Engineer: The target is 2-oxoglutarate dehydrogenase E1 from Paenibacillus, possibly just one domain of it: MKSITIIQPWATLIALGEKKYETRSWPTKHRGPLAIHAGKKIDKEACREHEIRKALERHGYTEDNLPTGAVVAICKLSDCLKSVDTWTDGYELEGRKLIYSPEYEFGDFTPGRFAWELADVNQLHEPIPAKGQQGLWNWEGVRV

The starting binder is an antibody Fv, numbered sequentially along each chain: VH: QVQLQESGPGLVKPSETLSLTCTVSGFSVNDYIFHWVRQAPGKGLEWLGVIYKGGITNYNTPFTSRLTISVDTSKNQFSLKLSSVTAADTAVYYCAREYRGSLDHWGQGTLVTVSS VL: EIVLTQSPDFQSVTPKEKVTITCRASQSVGYALHWYQQKPDQSPKLLIKHADILRSGIPSRFSGSGSGTDFTLTINSLEAEDAATYYCQQDRNRVWTFGQGTKLEIK

Here is the predicted structure of the unmutated complex.
């Protein structure tokens, strides 16, 4: 199964269904199953930002209890859309899709970047320890 | 360790183009968002503009016709050009790195004087 | 353009005093308001981000508060090294702005 490594708190925000898009500087042609791997790093200051903190606390998470070094969710990569413009209070993706708060606090939608649309997110009951890798990598947790 | 360093001529003649370079070390210039900010002697901070990842720029309204910000990936640098300068453009010029809406790393600044 | 107005422009203060600096935005910026310290002949230094988040490594005597249009930077028990000019900055829209600055001097 393809996997992507994401630093905290953003990996857990995806796993909780709060963050709908993963933002990257590079596009992908991959569609279908995607494992969400939480890296070793936690951006603790980002965890304290108002929209991020609110989303985490709603599910019992703080900067101190986030899983690291593990696969935390399985989802479906349904689309990859380029961010093409800004508007007064958000961003525009190709295909006239607008990004509003709180979604833009959960990512980097700077024009020229890519938003990976994530669907059917299933948080694992127990995180599965795994070493992360750069880019899209093959995780051997479950055979496709 | 993140470091930003401005460089360029300290003196520019009126009507000419002010040209500055910011050299980035400790990380790739393609991985972050960079800004130019200036400060006239004895005055406050003035935001000039930004270059986003991927090379898209946005400039403060008064500078849209005179300002160009660009990146040179091969040298790990980004630059500022300000055309048609006057004495009002005399300032300390700072390059800075953005993370999530604020400027968390600043260069030491370079004074540019516009004088005949 | 979002105009940021700081108050006071200048304040002479005694060590160990509590100091309060305000920043008012001409329209709501939500929490998109940040504070910088600039000592003489130095670059600005980020102190507080998103109105009230203290940057790692900044002394706990600094704090920020507010949302929308009215923001406050507080220094509890001022130290001599805190003599500087303080600026607020907003990133709510595409065009960033700074406040005009507040200069603190130690008596």
């Amino acid at each position: 199964m393809k996997s992507i490594t994401i630093i905290q708190p953003w990996a857990t925000l995806i796993a909780l269904g709060e963050k709908k898009y993963e933002t990257r500087s590079w596009p992908t042609k991959h569609r279908g199953p995607l494992a969400i791997h939480a890296g070793k790093k936690i951006d603790k200051e980002a965890c304290r930002e108002h929209e991020i903190r609110k989303a985490l606390e709603r599910h019992g998470y703080t900067e101190d209890n986030l899983p690291t070094g593990a696969v935390v969710a399985i989802c479906k990569l349904s689309d990859c859309l380029k961010s093409v413009d800004t508007w007064t209070d958000g961003y525009e993706l190709e295909g006239r899709k607008l990004i509003y708060s709180p979604e833009y606090e959960f990512g980097d939608f700077t024009p020229g970047r890519f938003a990976w649309e994530l669907a059917d997110v299933n948080q694992l009951h127990e995180p599965i320890p795994a070493k992360g890798q750069q880019g899209l990598w093959n995780w051997e947790g479950v055979r496709v | 360790q993140v470091q930003l360093q401005e460089s360029g001529p300290g003196l520019v003649k009126p009507s000419e183009t002010l040209s500055l370079t910011c050299t980035v070390s400790g990380f790739s210039v393609n991985d972050y968002i960079f800004h130019w900010v200036r400060q006239a002697p004895g005055k406050g901070l003035e935001w000039l503009g930004v270059i986003y990842k991927g090379g898209i720029t946005n400039y403060n309204t008064p500078f849209t016709s005179r300002l160009t910000i660009s990146v040179d990936t091969s040298k790990n640098q980004f630059s500022l050009k300000l055309s048609s300068v006057t004495a009002a453009d005399t300032a300390v010029y700072y390059c800075a790195r953005e993370y999530r809406g604020s400027l968390d790393h600043w260069g030491q600044g370079t004074l540019v004087t516009v004088s005949s | 353009e979002i105009v940021l107005t700081q108050s006071p422009d200048f304040q002479s203060v005694t060590p160990k005093e509590k100091v309060t600096i305000t920043c008012r935005a001409s329209q709501s910026v939500g929490y998109a308001l940040h504070w910088y310290q600039q000592k003489p002949d130095q670059s600005p230094k980020l102190l507080i981000k998103h109105a009230d988040i203290l940057r790692s490594g900044i002394p706990s005597r600094f704090s920020g508060s507010g949302s929308g249009t009215d923001f406050t930077l507080t220094i509890n028990s001022l130290e001599a090294e805190d003599a500087a000019t303080y600026y607020c900055q907003q990133d709510r829209n595409r065009v960033w702005t700074f406040g005009q600055g507040t200069k603190l001097e130690i008596k």

What does the site look like?

Analyst: It spans a largely helical stretch of the target from E45 to H50, a strand and loop segment from V84 to Y91, and a run from Y104 to R113. All three carry acidic side chains. The structures and outcomes here reflect a prediction model's view of the interface, not laboratory measurements.

Engineer: With the starting design as the reference, what does VL R55->Y in CDR-L2 do?

Analyst: It is predicted to be harmful. The arginine only grazes target E45, and the mutant has no reliably placed complex. Losing a positive charge near an acidic patch may matter, but so faint a contact explains little.

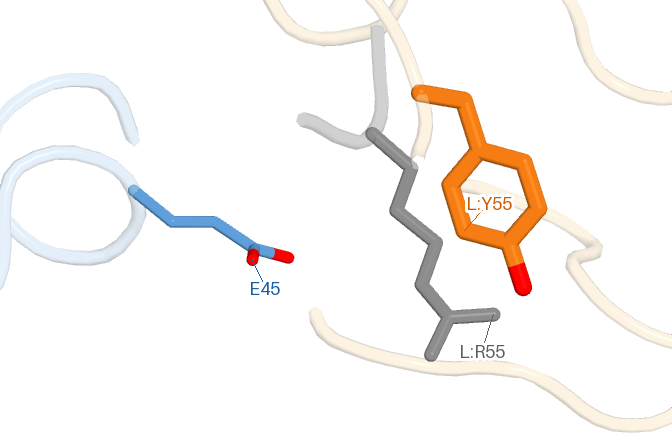
VL R55->Y beside target E45, with the old side chain gray, the new one orange and target residues blue. Throughout, dashed lines are the polar contacts of just the one model drawn; the description keeps to bonds found in a majority of the models.

Engineer: And VL Y31->H, in CDR-L1?

Analyst: Computed binding goes down. The tyrosine rests against target H50, whereas with histidine the model cannot settle on a docking arrangement. The smaller ring may be a poor substitute in that contact.

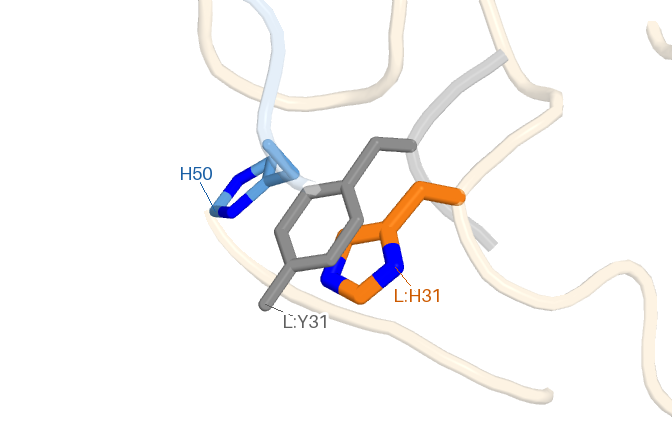
VL Y31->H near target H50.

Engineer: What about VL Y31->R?

Analyst: This mutant is also predicted to bind worse. Its placement is uncertain, so I cannot say whether arginine reaches target H50 as the ring does. The reference keeps tyrosine.

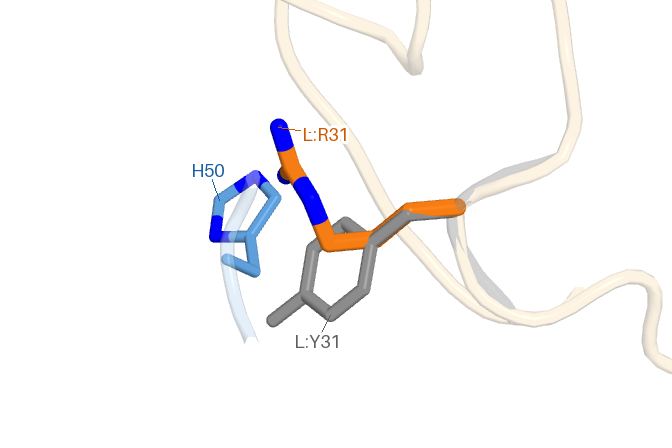
VL Y31->R near target H50, with the mutant laid onto the earlier design's pose.

Engineer: How does the neighbouring change, VL A32->R, fare?

Analyst: The predicted effect is positive, and this becomes the reference. Alanine makes no consistent contact, while arginine lies against target Y104. The longer side chain probably spans a gap that a methyl group cannot.

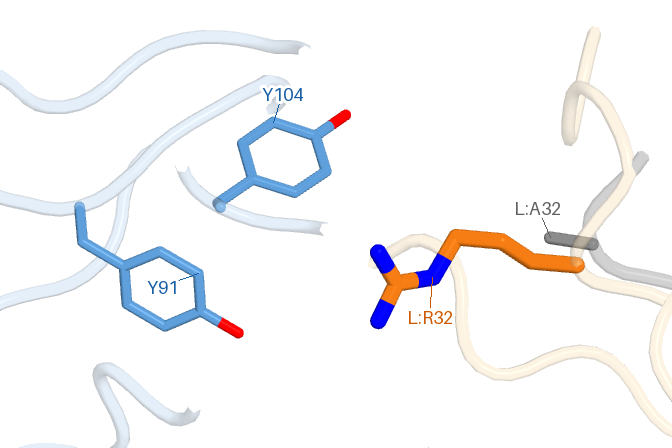
VL A32->R with target Y91 and Y104.

Engineer: And VL R32->I from there?

Analyst: It is predicted to be strongly deleterious, so arginine stays. A complex with arginine against target Y104 gives way to one with no dependable geometry. Isoleucine is nonpolar and branches close to the backbone, and either property may suit this spot badly.

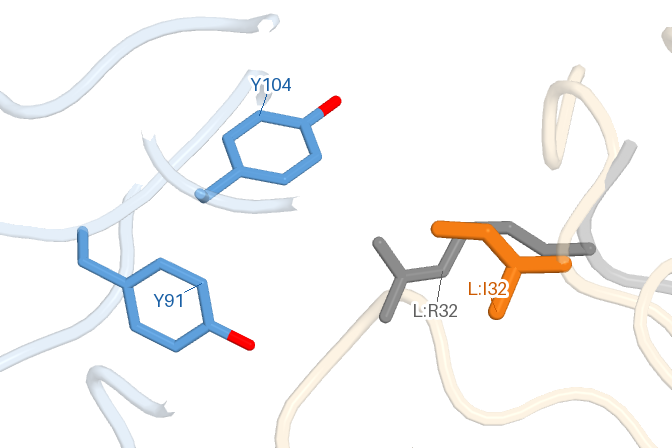
VL R32->I with target Y91 and Y104.

Engineer: What happens with VH K53->I, in CDR-H2?

Analyst: Computed binding goes up, and the change is kept. Lysine forms a salt bridge with target D108 but also sits near the positive charge of target R113. Isoleucine gives up the bridge and nestles against R113, so relief from repulsion plausibly outweighs the lost pairing. Elsewhere, VL R92 gains a hydrogen bond to the backbone of target T88.

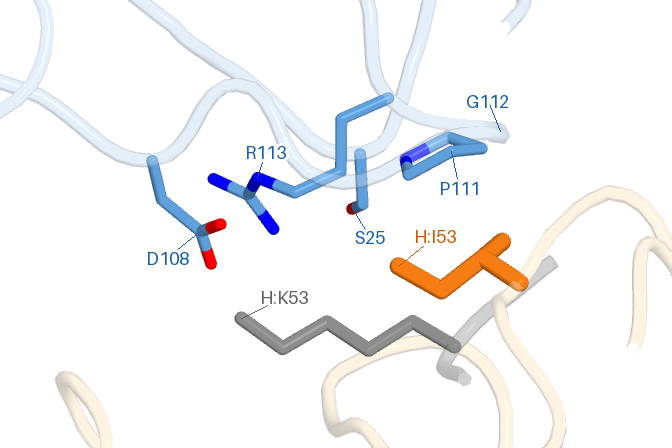
VH K53->I among target S25, D108, P111, G112 and R113.

Engineer: Back in CDR-L1, what does VL Y31->I do?

Analyst: The mutant is predicted to bind far worse. No trustworthy arrangement replaces the one with tyrosine against target H50. A short, branched side chain may lack the reach or flat surface to meet that ring.

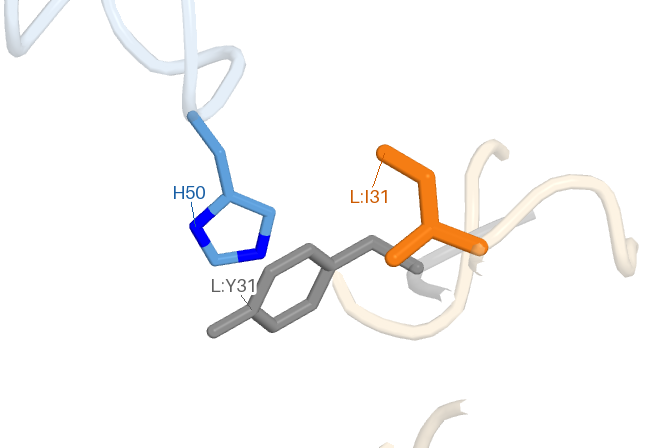
VL Y31->I beside target H50.

Engineer: And VL Y31->E?

Analyst: The predicted effect is strongly negative, and tyrosine again stays. The ring that meets target H50 is gone, and the docking is unresolved. My inference is that a carboxylate is unwelcome facing such an acidic site.

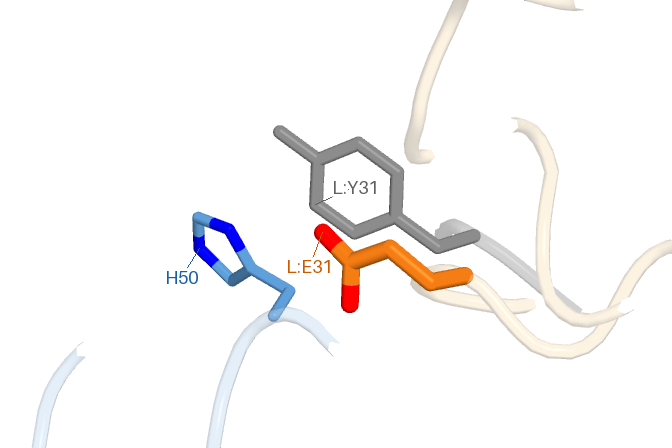
VL Y31->E beside target H50.

Engineer: What about VL I53->V, in CDR-L2?

Analyst: That is predicted to be helpful, and it joins the reference. Both side chains sit against target E45, R48 and E49, valine with one carbon fewer. VL R94 also gains a hydrogen bond to the backbone of target T86. The Fv may seat a little differently, but the local contacts do not explain the gain.

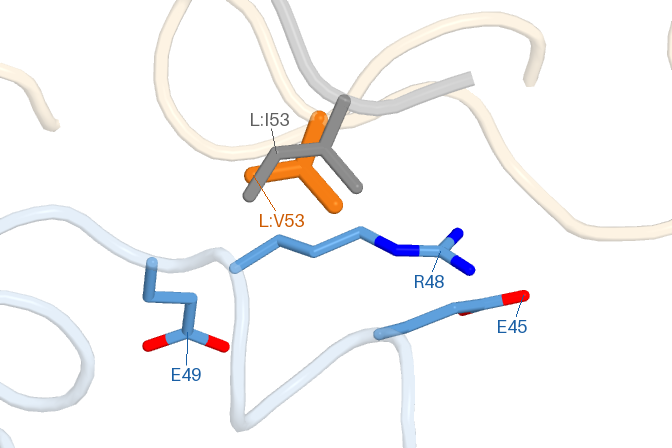
VL I53->V with target E45, R48 and E49.

Engineer: How does VH Y52->I in CDR-H2 compare?

Analyst: It is predicted to be harmful and is not kept. Tyrosine covers target T110 and P111, while isoleucine reaches only T110. Its neighbour VH I53 trades target G112 and R113 for S25, and VH R100 loses its hydrogen bond to the backbone of target G107. The broad ring seems to help position the residues around it.

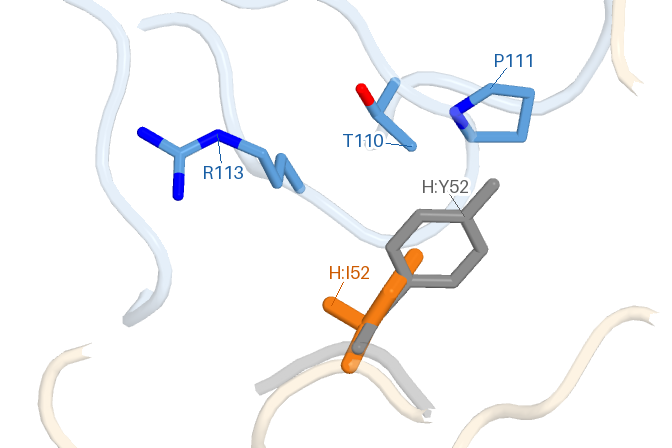
VH Y52->I with target T110, P111 and R113, the old binder laid onto the new pose.

Engineer: And VH I33->A, in CDR-H1?

Analyst: Computed binding goes up sharply, making this the reference. Isoleucine presses on target T110, whereas alanine only brushes it, and VH R100 now lies against target D108. The larger residue may have been holding the surfaces apart, so a side chain that makes contact is not necessarily helping.

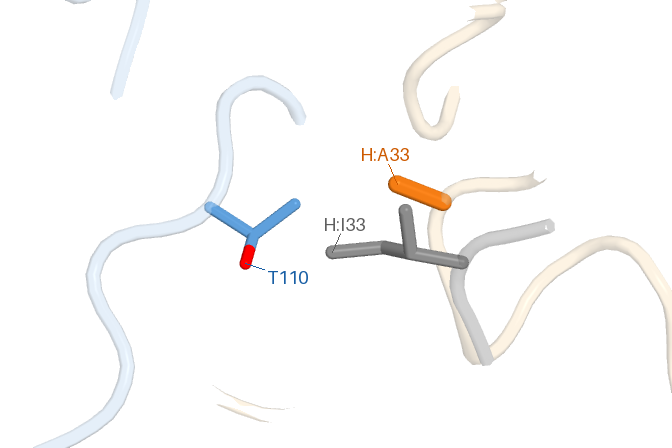
VH I33->A beside target T110.

Engineer: What does VL Y31->R do in this reference?

Analyst: Here it is predicted to be neutral, and tyrosine is retained. Arginine leans on target H50 as tyrosine does, perhaps because it too is long and has a flat end. The same change is unfavorable in the starting design, so tolerance apparently depends on the rest of the interface.

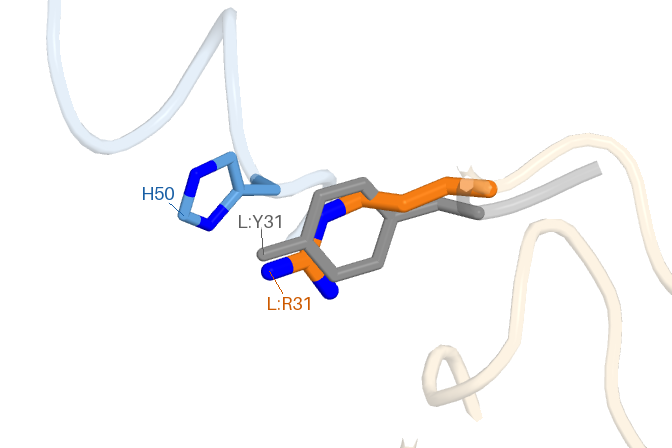
VL Y31->R next to target H50.

Engineer: And VL R32->N, in the same loop?

Analyst: It is predicted to be harmless but no gain, so arginine remains. In this reference, arginine forms a salt bridge with target D89, hydrogen bonds to Y91 and lies against Y104. Asparagine merely skims Y104, and contacts of VH Y52 with target T110 and VL R92 with target T88 disappear. The contacts do not explain why this costs so little, though a polar residue may fit where isoleucine does not.

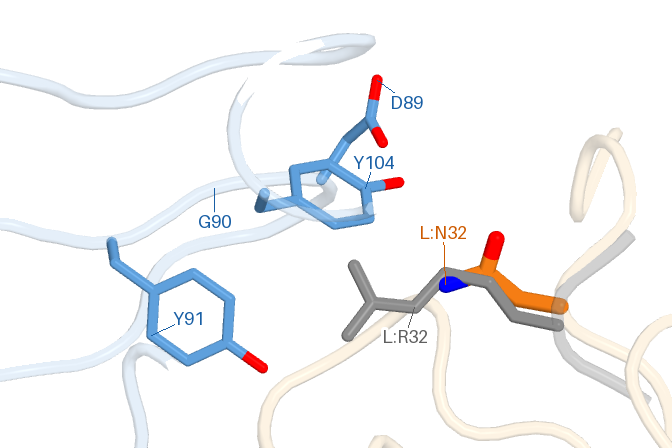
VL R32->N with target D89, G90, Y91 and Y104.

Engineer: What about VH R100->Q, in CDR-H3?

Analyst: Computed binding goes down steeply. Arginine pairs with target E49, hydrogen bonds to the backbones of E105 and G107, and rests on D108. Glutamine, shorter and uncharged, scarcely reaches G107. VL K49 picks up a salt bridge with target E49, evidently without making up the loss, and VL R32 loses its hydrogen bond to target Y91. VH R100 appears to tie two parts of the site together, and it stays.

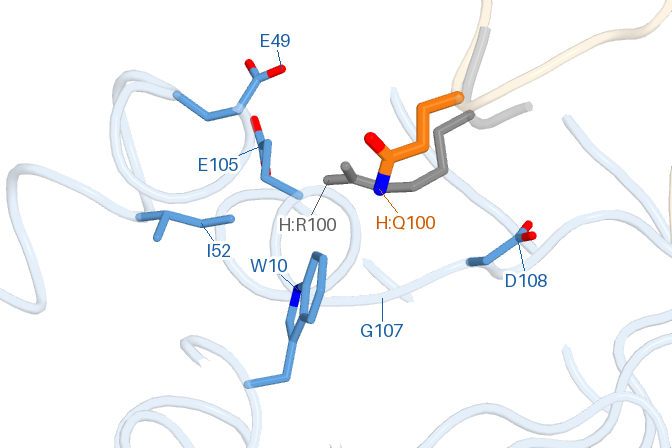
VH R100->Q among target W10, E49, I52, E105, G107 and D108.

Engineer: How does VL N93->Q in CDR-L3 fare?

Analyst: The mutant is predicted to bind about equally well, leaving the reference unchanged. Either amide sits against target T88. VH Y52 loses touch with target T110 and VL R32 loses its bond to target Y91, at no clear cost.

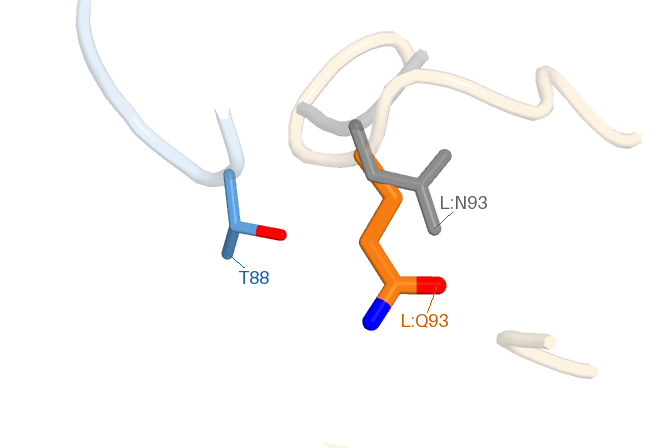
VL N93->Q beside target T88.

Engineer: And next to it, VL R94->D?

Analyst: That is predicted to be very harmful and is not carried forward. Arginine makes a salt bridge with target D85, lies along T86 and hydrogen bonds to its backbone. Aspartate hardly meets T86, and the bridge between VL R32 and target D89 goes too. Reversing the charge probably turns attraction to this acidic segment into repulsion.

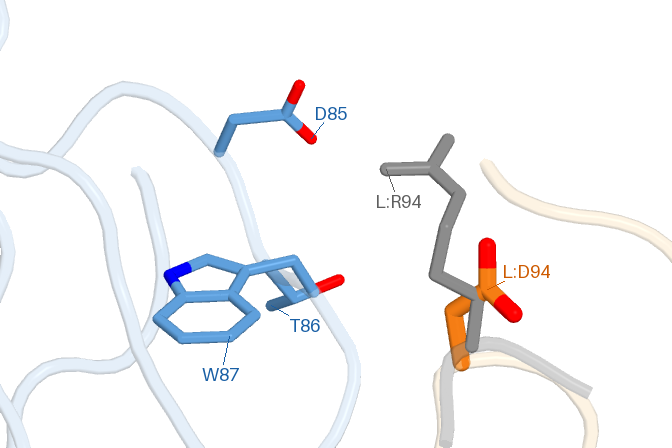
VL R94->D with target D85, T86 and W87.

Engineer: What does VH R100->L do?

Analyst: The predicted effect is negative, so the reference stands. Leucine keeps the contact with target D108 but cannot make the E49 salt bridge or the bonds to the E105 and G107 backbones. VL Y31 gains a hydrogen bond to target H50, while VH Y52 loses target T110 and VL R32 its bond to target Y91. The retained packing may be why leucine costs less than glutamine.

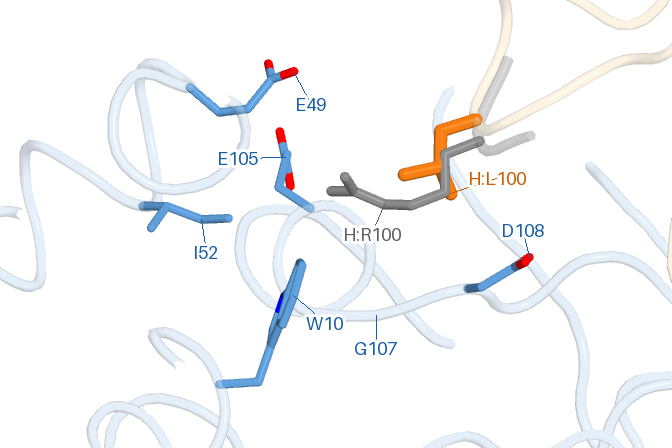
VH R100->L among target W10, E49, I52, E105, G107 and D108.

Engineer: Which design comes out best overall?

Analyst: The one with VH I33->A/K53->I and VL A32->R/I53->V. It has a confidently modelled interface and is predicted to bind far better than the start: VH: QVQLQESGPGLVKPSETLSLTCTVSGFSVNDYAFHWVRQAPGKGLEWLGVIYIGGITNYNTPFTSRLTISVDTSKNQFSLKLSSVTAADTAVYYCAREYRGSLDHWGQGTLVTVSS VL: EIVLTQSPDFQSVTPKEKVTITCRASQSVGYRLHWYQQKPDQSPKLLIKHADVLRSGIPSRFSGSGSGTDFTLTINSLEAEDAATYYCQQDRNRVWTFGQGTKLEIK

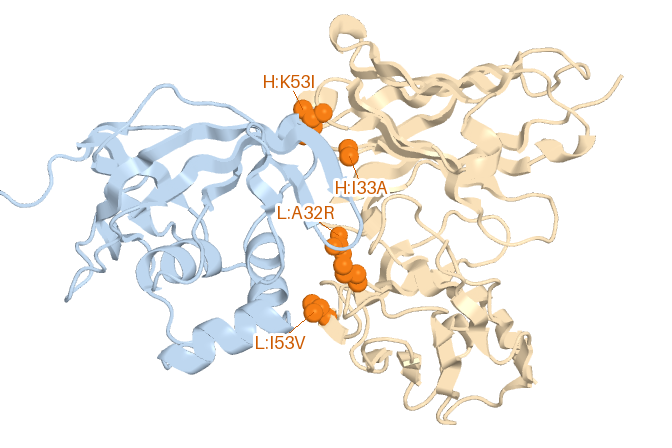
The whole final complex, with the target pale blue, the binder pale orange and side chains that differ from the start as orange spheres.

Engineer: So what does this target want from a binder?

Analyst: The predictions favor arginines that reach its acids and backbone, above all VH R100 at target E49, E105 and G107, and VL R94 at target D85 and T86. VL 32 does well with arginine at target D89 and Y104, though asparagine is tolerated. Tyrosine is favored at VH 52, over target T110 and P111, and at VL 31, against target H50, where arginine matches it only in the improved background.

Around these, they favor modest nonpolar side chains: alanine at VH 33, valine at VL 53 and isoleucine at VH 53. They argue against lysine beside target R113, acids at VL 31 or 94, isoleucine at VL 31 or 32, histidine at VL 31, tyrosine at VL 55 and giving up the arginine at VH 100.